# Fitting a minibinder to RsfS, one side chain at a time

The target is RsfS, a bacterial ribosomal silencing factor. The site in question combines hydrophobic side chains from its strands and helices with exposed loop backbone and several acidic residues.

The target sequence: MATRETVIRCALLAREKKGQDVRALDVRELAGFTDYFVLCSGSSDRQVAALAEHIEVTLKKELGVRPIGIEGLRDGRWALIDYGDFVVHVFLSSVREFYNFDRLWGAASEVPLPAE

The starting binder, 70 residues long: LSPAVRRNDANFAFNKRLFTQYVALAEKMARDAGQGRLFNHIDRHKARFAAPEENTKITRALMIKLGVGN

This is the structural model for those sequences.
Amino acid sequence: MATRETVIRCALLAREKKGQDVRALDVRELAGFTDYFVLCSGSSDRQVAALAEHIEVTLKKELGVRPIGIEGLRDGRWALIDYGDFVVHVFLSSVREFYNFDRLWGAASEVPLPAE
Amino acid sequence: LSPAVRRNDANFAFNKRLFTQYVALAEKMARDAGQGRLFNHIDRHKARFAAPEENTKITRALMIKLGVGN
Repeated sequence: MATRETVIRCALLAREKKGQDVRALDVRELAGFTDYFVLCSGSSDRQVAALAEHIEVTLKKELGVRPIGIEGLRDGRWALIDYGDFVVHVFLSSVREFYNFDRLWGAASEVPLPAE
Repeated sequence: LSPAVRRNDANFAFNKRLFTQYVALAEKMARDAGQGRLFNHIDRHKARFAAPEENTKITRALMIKLGVGN
């Protein structure tokens, strides 16, 4: 499974679980440690955990894709799933806005997602 | 042509700067939440930026072998 296609599937899974502000970013020339980000937000700590779990369980079940690590689930403010070639960031929406995470990656190209 | 390989070599300092800002953001969020720990994800990738010439050579060689990465 090509990484870009897996990233698109991941973003669609976030949409299925009612994630907000879902984005996929091409960071191959920016990050130096990974190729893509998937960003999404939940409205509560519980939704953040639910988004992260839905992504992790479904990518494993459908594609056999397993993360190197998962962090931040307990607090529900910034959950991170490191897949190596891409990283999933699940934020509490207020936290994402306050720290302006997206601005740091402003030079990234967007990976186009299917229309909703 | 290897503009992606040359851009990758020229981009190491930029990538390290972005990584440093990323770490700073993660540390600020941890402090504000009253947590004393850094993400293990960050620790896993710090070594990638500790030897810039070696990382650049590896990346450049891979890009040449693949014929210009995207």

The binder meets the site mainly through helix 1 and helix 2. All structures and outcomes here are computed predictions, not measurements. Each candidate makes one mutation in the working design, meaning the best binder so far, and is compared with it.

## The strand surface and its helical rim

What does Phe39 to Ala do to complex formation? The complex is predicted to be strongly disfavoured. From binder helix 2, the phenylalanine rests against the target's Glu71, Trp78 and Leu80. The alanine candidate cannot be placed reliably on the target, but shrinking the ring to a methyl group probably removes useful packing. Phe39 stays.

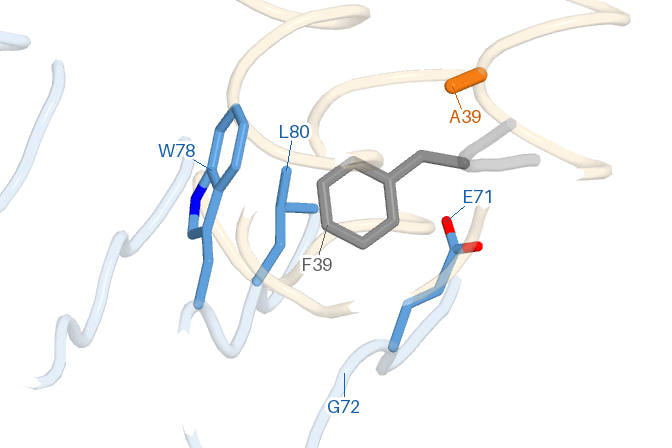
Phe39 to Ala, laid onto the earlier pose, with the old side chain gray, the new one orange and target Glu71, Gly72, Trp78 and Leu80 blue. These views use one predicted model apiece and draw its polar contacts as dashes; only those that persist from model to model count as bonds in the text.

Which binds more strongly, Lys28 to Tyr or the working design? The working design is predicted to. Its lysine, on helix 1, lies against the target's Tyr99. The candidate has no trustworthy pose, so we can only infer that a rigid ring suits this spot less well than a flexible chain.

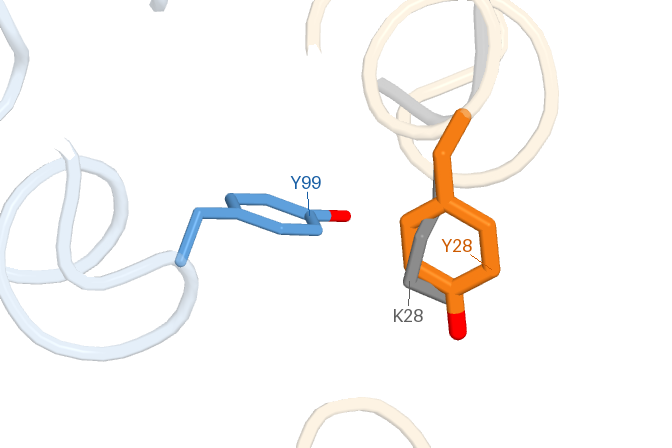
Lys28 to Tyr beside target Tyr99.

Is Gln21 to Leu better, worse or a tie? Worse, by prediction, so glutamine remains. This helix 1 residue touches the target's Leu104, a seemingly natural partner for another leucine. The candidate's placement is uncertain and the contacts leave the loss unexplained, though glutamine's polar amide may matter.

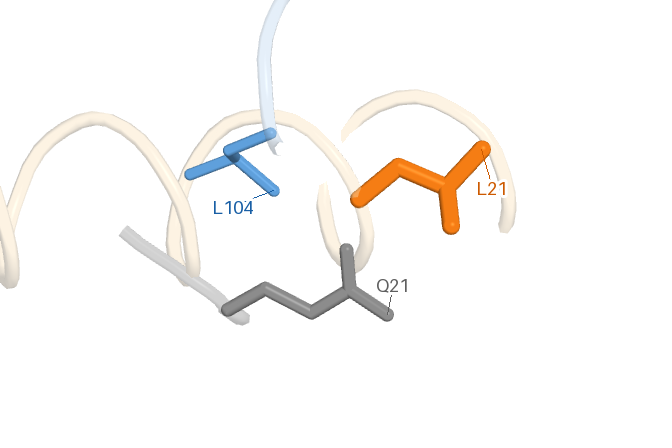
Gln21 to Leu, laid onto the earlier pose, next to target Leu104.

## Loop backbone and the neighbouring strands

How does Phe49 to Tyr affect complex formation? It is predicted to make little difference. On binder helix 2, phenylalanine sits against the target's Gly32, whereas tyrosine hydrogen bonds to the backbone of target Ala31. Exchanging packing for a polar contact seems an even trade, and the working design keeps Phe49.

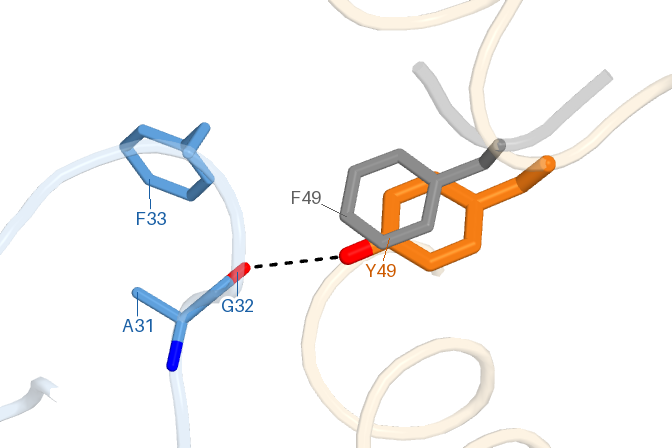
Phe49 to Tyr with target Ala31, Gly32 and Phe33.

How does Asn15 to Gln rank against the working design? The candidate is predicted to bind more strongly. Asparagine, on helix 1, contacts the target's Gly32. Glutamine lies along target Leu30, Ala31 and Gly32 and hydrogen bonds to the backbone of target Glu29. Its extra methylene probably brings the amide within reach of that partner. Gln15 is carried forward.

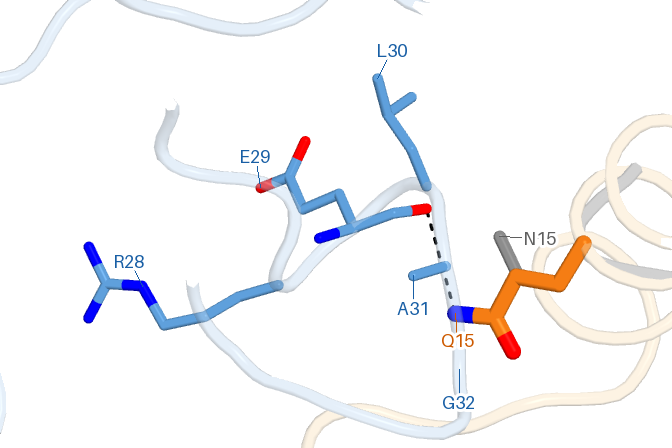
Asn15 to Gln along the target loop from Arg28 to Gly32.

Does His41 to Ala win, lose or draw? It is predicted to win by a wide margin, and Ala41 joins the working design. The helix 2 histidine touches the target's Phe33, Leu80 and Val87, with a hydrogen bond to target Asp82 and a backbone hydrogen bond to target Glu71. Alanine simply nestles against target Glu71 and Leu80.

The binder also shifts: its Met29, Gln35 and Leu38 gain packing against target Phe101, Asp75 and Glu71 respectively, while its Tyr22 and Phe39 give some up. Histidine's bulk may hold the binder in a less favourable position, despite its many partners.

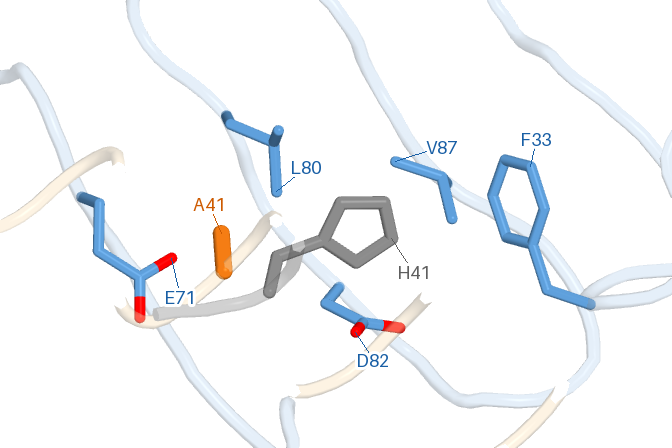
His41 to Ala among target Phe33, Glu71, Leu80, Asp82 and Val87.

## Along binder helix 1

What happens to complex formation with Leu18 to Ser? It is predicted to become much less favourable, so leucine is retained. The binder's Leu18 fits among the target's Leu30, Leu104 and Trp105. No dependable pose emerges with serine, which is probably too small and polar for such a greasy patch.

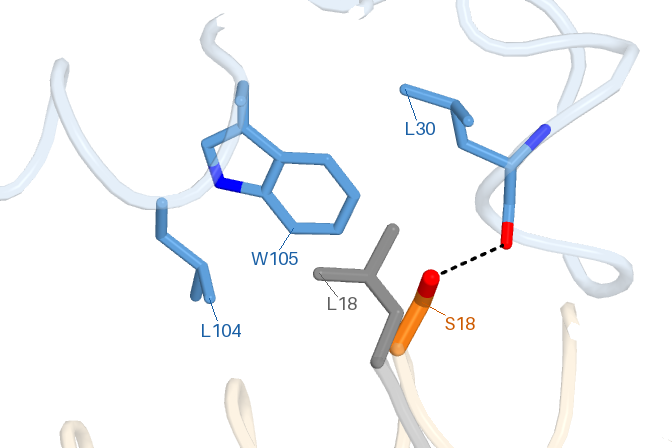
Leu18 to Ser with target Leu30, Leu104 and Trp105.

Between Gln21 to Glu and the working design, which is stronger? The working design has the better predicted binding. Glutamate still touches the target's Leu104, but the binder's Leu18, Met29 and Gln35 lose contacts as its Phe39 gains others. Since leucine also falls short here, the position may prefer a side chain that is polar yet uncharged.

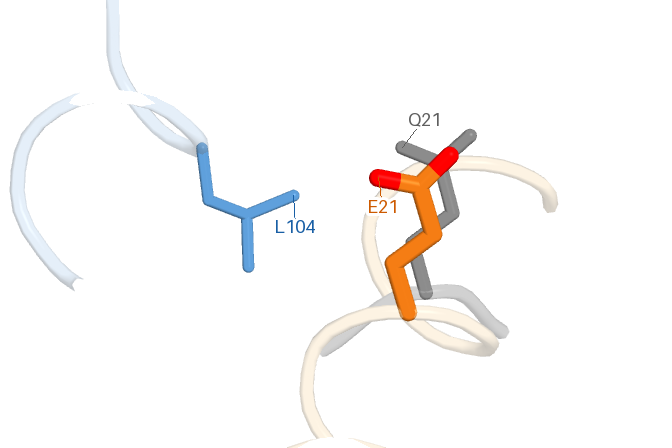
Gln21 to Glu beside target Leu104.

Is Asp32 to Trp a gain, a loss or a tie? A predicted loss, so aspartate stays. The binder's Asp32 both touches and hydrogen bonds to the target's Tyr99. Tryptophan spreads across target Arg77, Val95 and Tyr99, but that bond disappears and the pose moves, costing the binder's Gln35 and Leu38 some packing. The larger surface apparently fails to compensate.

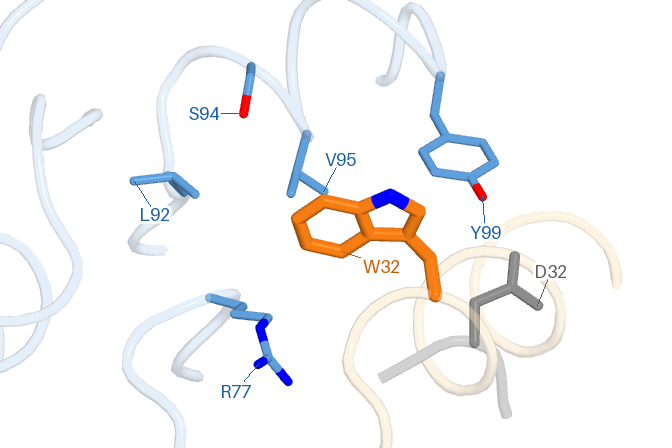
Asp32 to Trp with target Arg77, Leu92, Ser94, Val95 and Tyr99.

## The charged residues of binder helix 2

Does Arg44 to Lys change how readily the complex forms? Formation is predicted to be disfavoured. The binder's arginine makes salt bridges with the target's Glu71 and Asp82, while lysine, in a shifted pose, keeps only the bridge to Asp82. Arginine's broad guanidinium group probably spans these acids better than a compact amine, and it is retained.

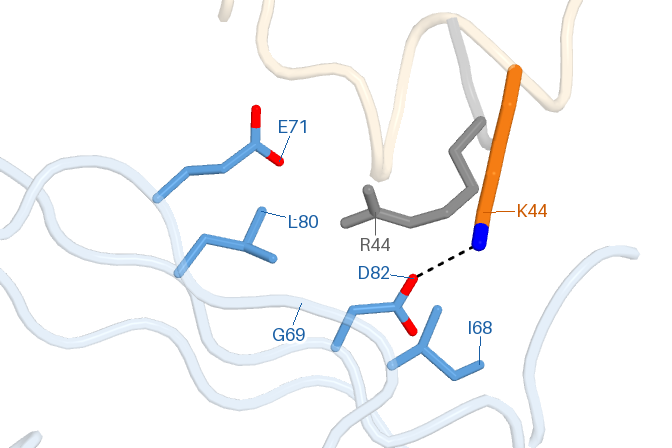
Arg44 to Lys with target Ile68, Gly69, Glu71, Leu80 and Asp82.

Which ranks higher, Arg37 to Asp or the working design? The working design is predicted to bind far more strongly. Its Arg37 sits near the target's Arg74, so reversing the charge might seem helpful. Yet aspartate finds no lasting partner, the pose shifts, and binder Met29 leaves target Phe101. These contacts do not explain so large a drop, although aspartate's low helix propensity could contribute.

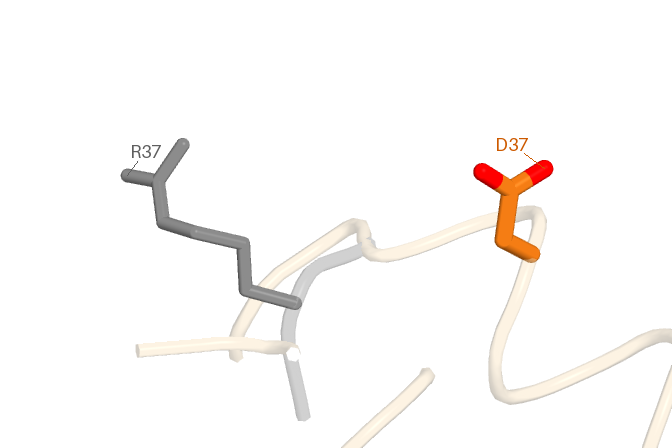
Arg37 to Asp, with the old binder laid onto the new pose and no target residue near enough to draw.

Does Arg48 to Lys come out ahead, behind or level? Far behind, in the prediction, so arginine stays. It leans on the target's Phe33, hydrogen bonds to that residue's backbone and forms a salt bridge with target Asp82. Lysine instead bonds to the backbone of target Gly32 as the binder moves. Positive charge alone seems a poor substitute for arginine's reach and flat shape.

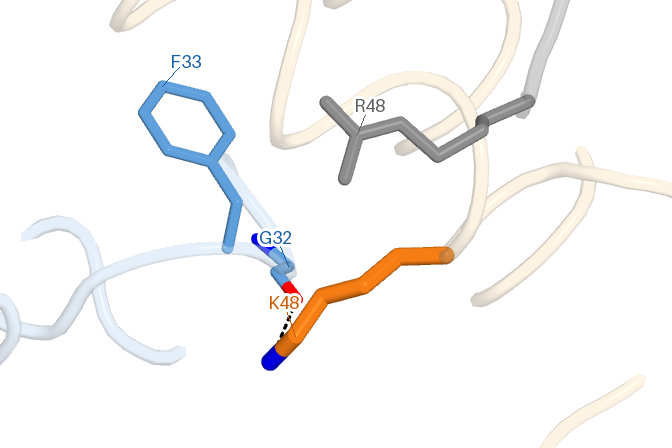
Arg48 to Lys near target Gly32 and Phe33, with the old binder laid onto the new pose.

## Around the target's Phe33 and Trp78

How does the complex fare with Tyr22 to Asn? Its formation is predicted to be heavily disfavoured, and tyrosine is kept. This helix 1 ring sits among the target's Phe33, Phe101, Leu104 and Trp105. The candidate yields no reliable pose, but a short amide is unlikely to fill that largely aromatic pocket.

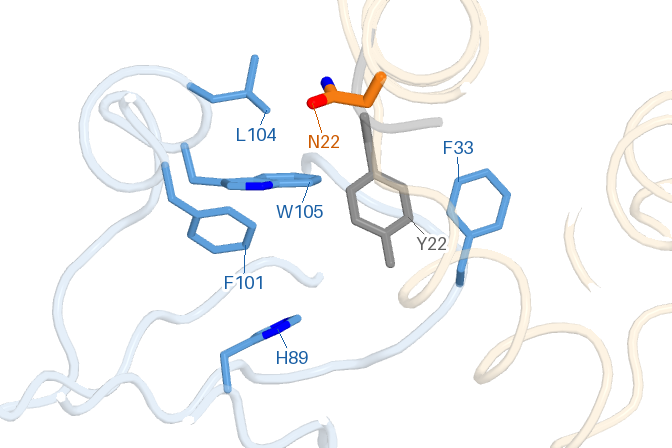
Tyr22 to Asn among target Phe33, His89, Phe101, Leu104 and Trp105.

Where does Pro52 to His stand against the working design? Its predicted binding is stronger. Proline, in binder helix 2, has no consistent contact with the target, whereas histidine reaches target Gly32. The gain could come from that packing, from relieving proline's constraint on the helix, or both. His52 is carried forward.

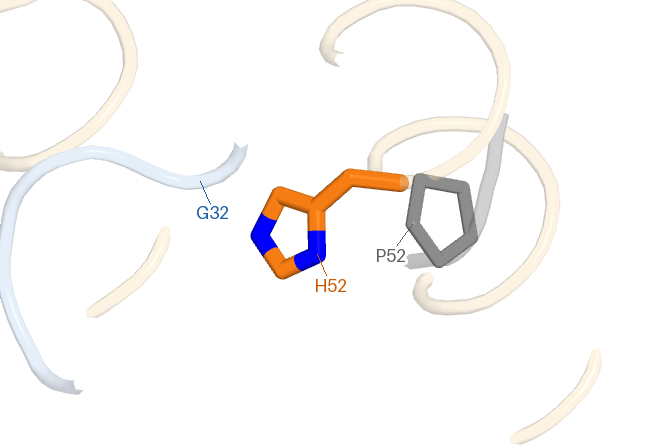
Pro52 to His beside target Gly32.

Is Phe19 to Tyr better, worse or equivalent? It is predicted to be about equivalent, and Phe19 remains. The helix 1 phenylalanine rests on the target's Phe33. Tyrosine only grazes target Ala31 and Phe33, and binder Leu18 loses touch with target Leu104. The hydroxyl seems tolerated despite these looser contacts.

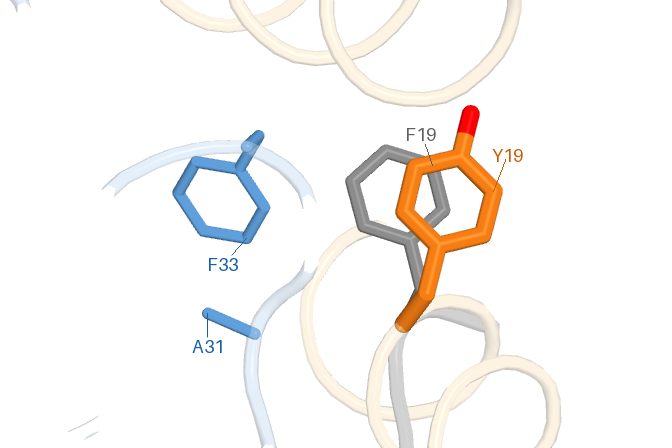
Phe19 to Tyr with target Ala31 and Phe33.

What does Leu38 to Thr mean for complex formation? The prediction is a much less favourable complex, so leucine stays. From binder helix 2, it covers the target's Glu71, Gly72 and Trp78. The candidate cannot be positioned with confidence, but threonine is shorter, more polar and less suited to helices, any of which could hurt.

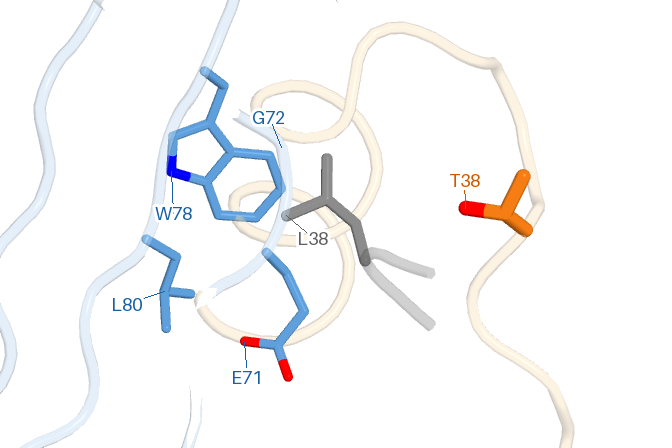
Leu38 to Thr, laid onto the earlier pose, with target Glu71, Gly72 and Trp78.

## The whole interface

The best design overall combines Asn15 to Gln, His41 to Ala and Pro52 to His. Its interface is confidently modelled, and its predicted binding is far better than the starting binder's.

Its sequence: LSPAVRRNDANFAFQKRLFTQYVALAEKMARDAGQGRLFNAIDRHKARFAAHEENTKITRALMIKLGVGN

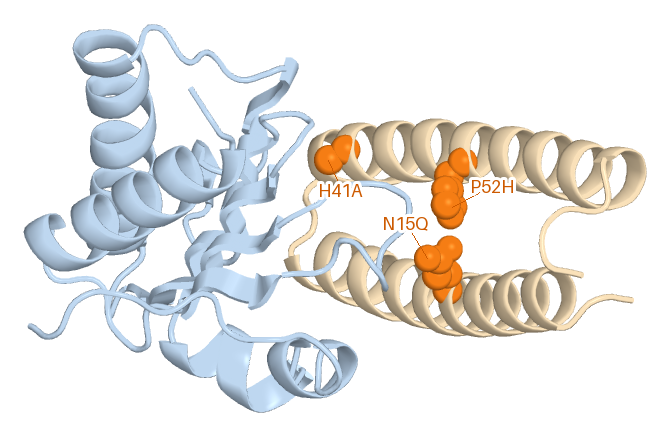
The final complex, with the target pale blue, the binder pale orange and side chains that differ from the start as orange spheres.

The predictions favour large side chains against the hydrophobic parts of RsfS: the binder's Leu18 and Tyr22 near target Leu104 and Trp105, and its Leu38 on target Trp78. Smaller polar replacements fare badly. Binder Phe39 matters in the starting pose, though it is not among the final contacts.

The preferred polar contacts come from the binder's Gln15 to the target loop backbone, its Asp32 to target Tyr99, and its Arg44 and Arg48 to target Asp82. Lysine does not adequately replace either arginine. Elsewhere on the binder, the predictions favour a small residue at 41, histidine over proline at 52, and keeping Gln21, Lys28 and Arg37, while positions 19 and 49 accept phenylalanine or tyrosine. They argue against bulky rings at binder positions 28 and 32, and against acids at 21 and 37.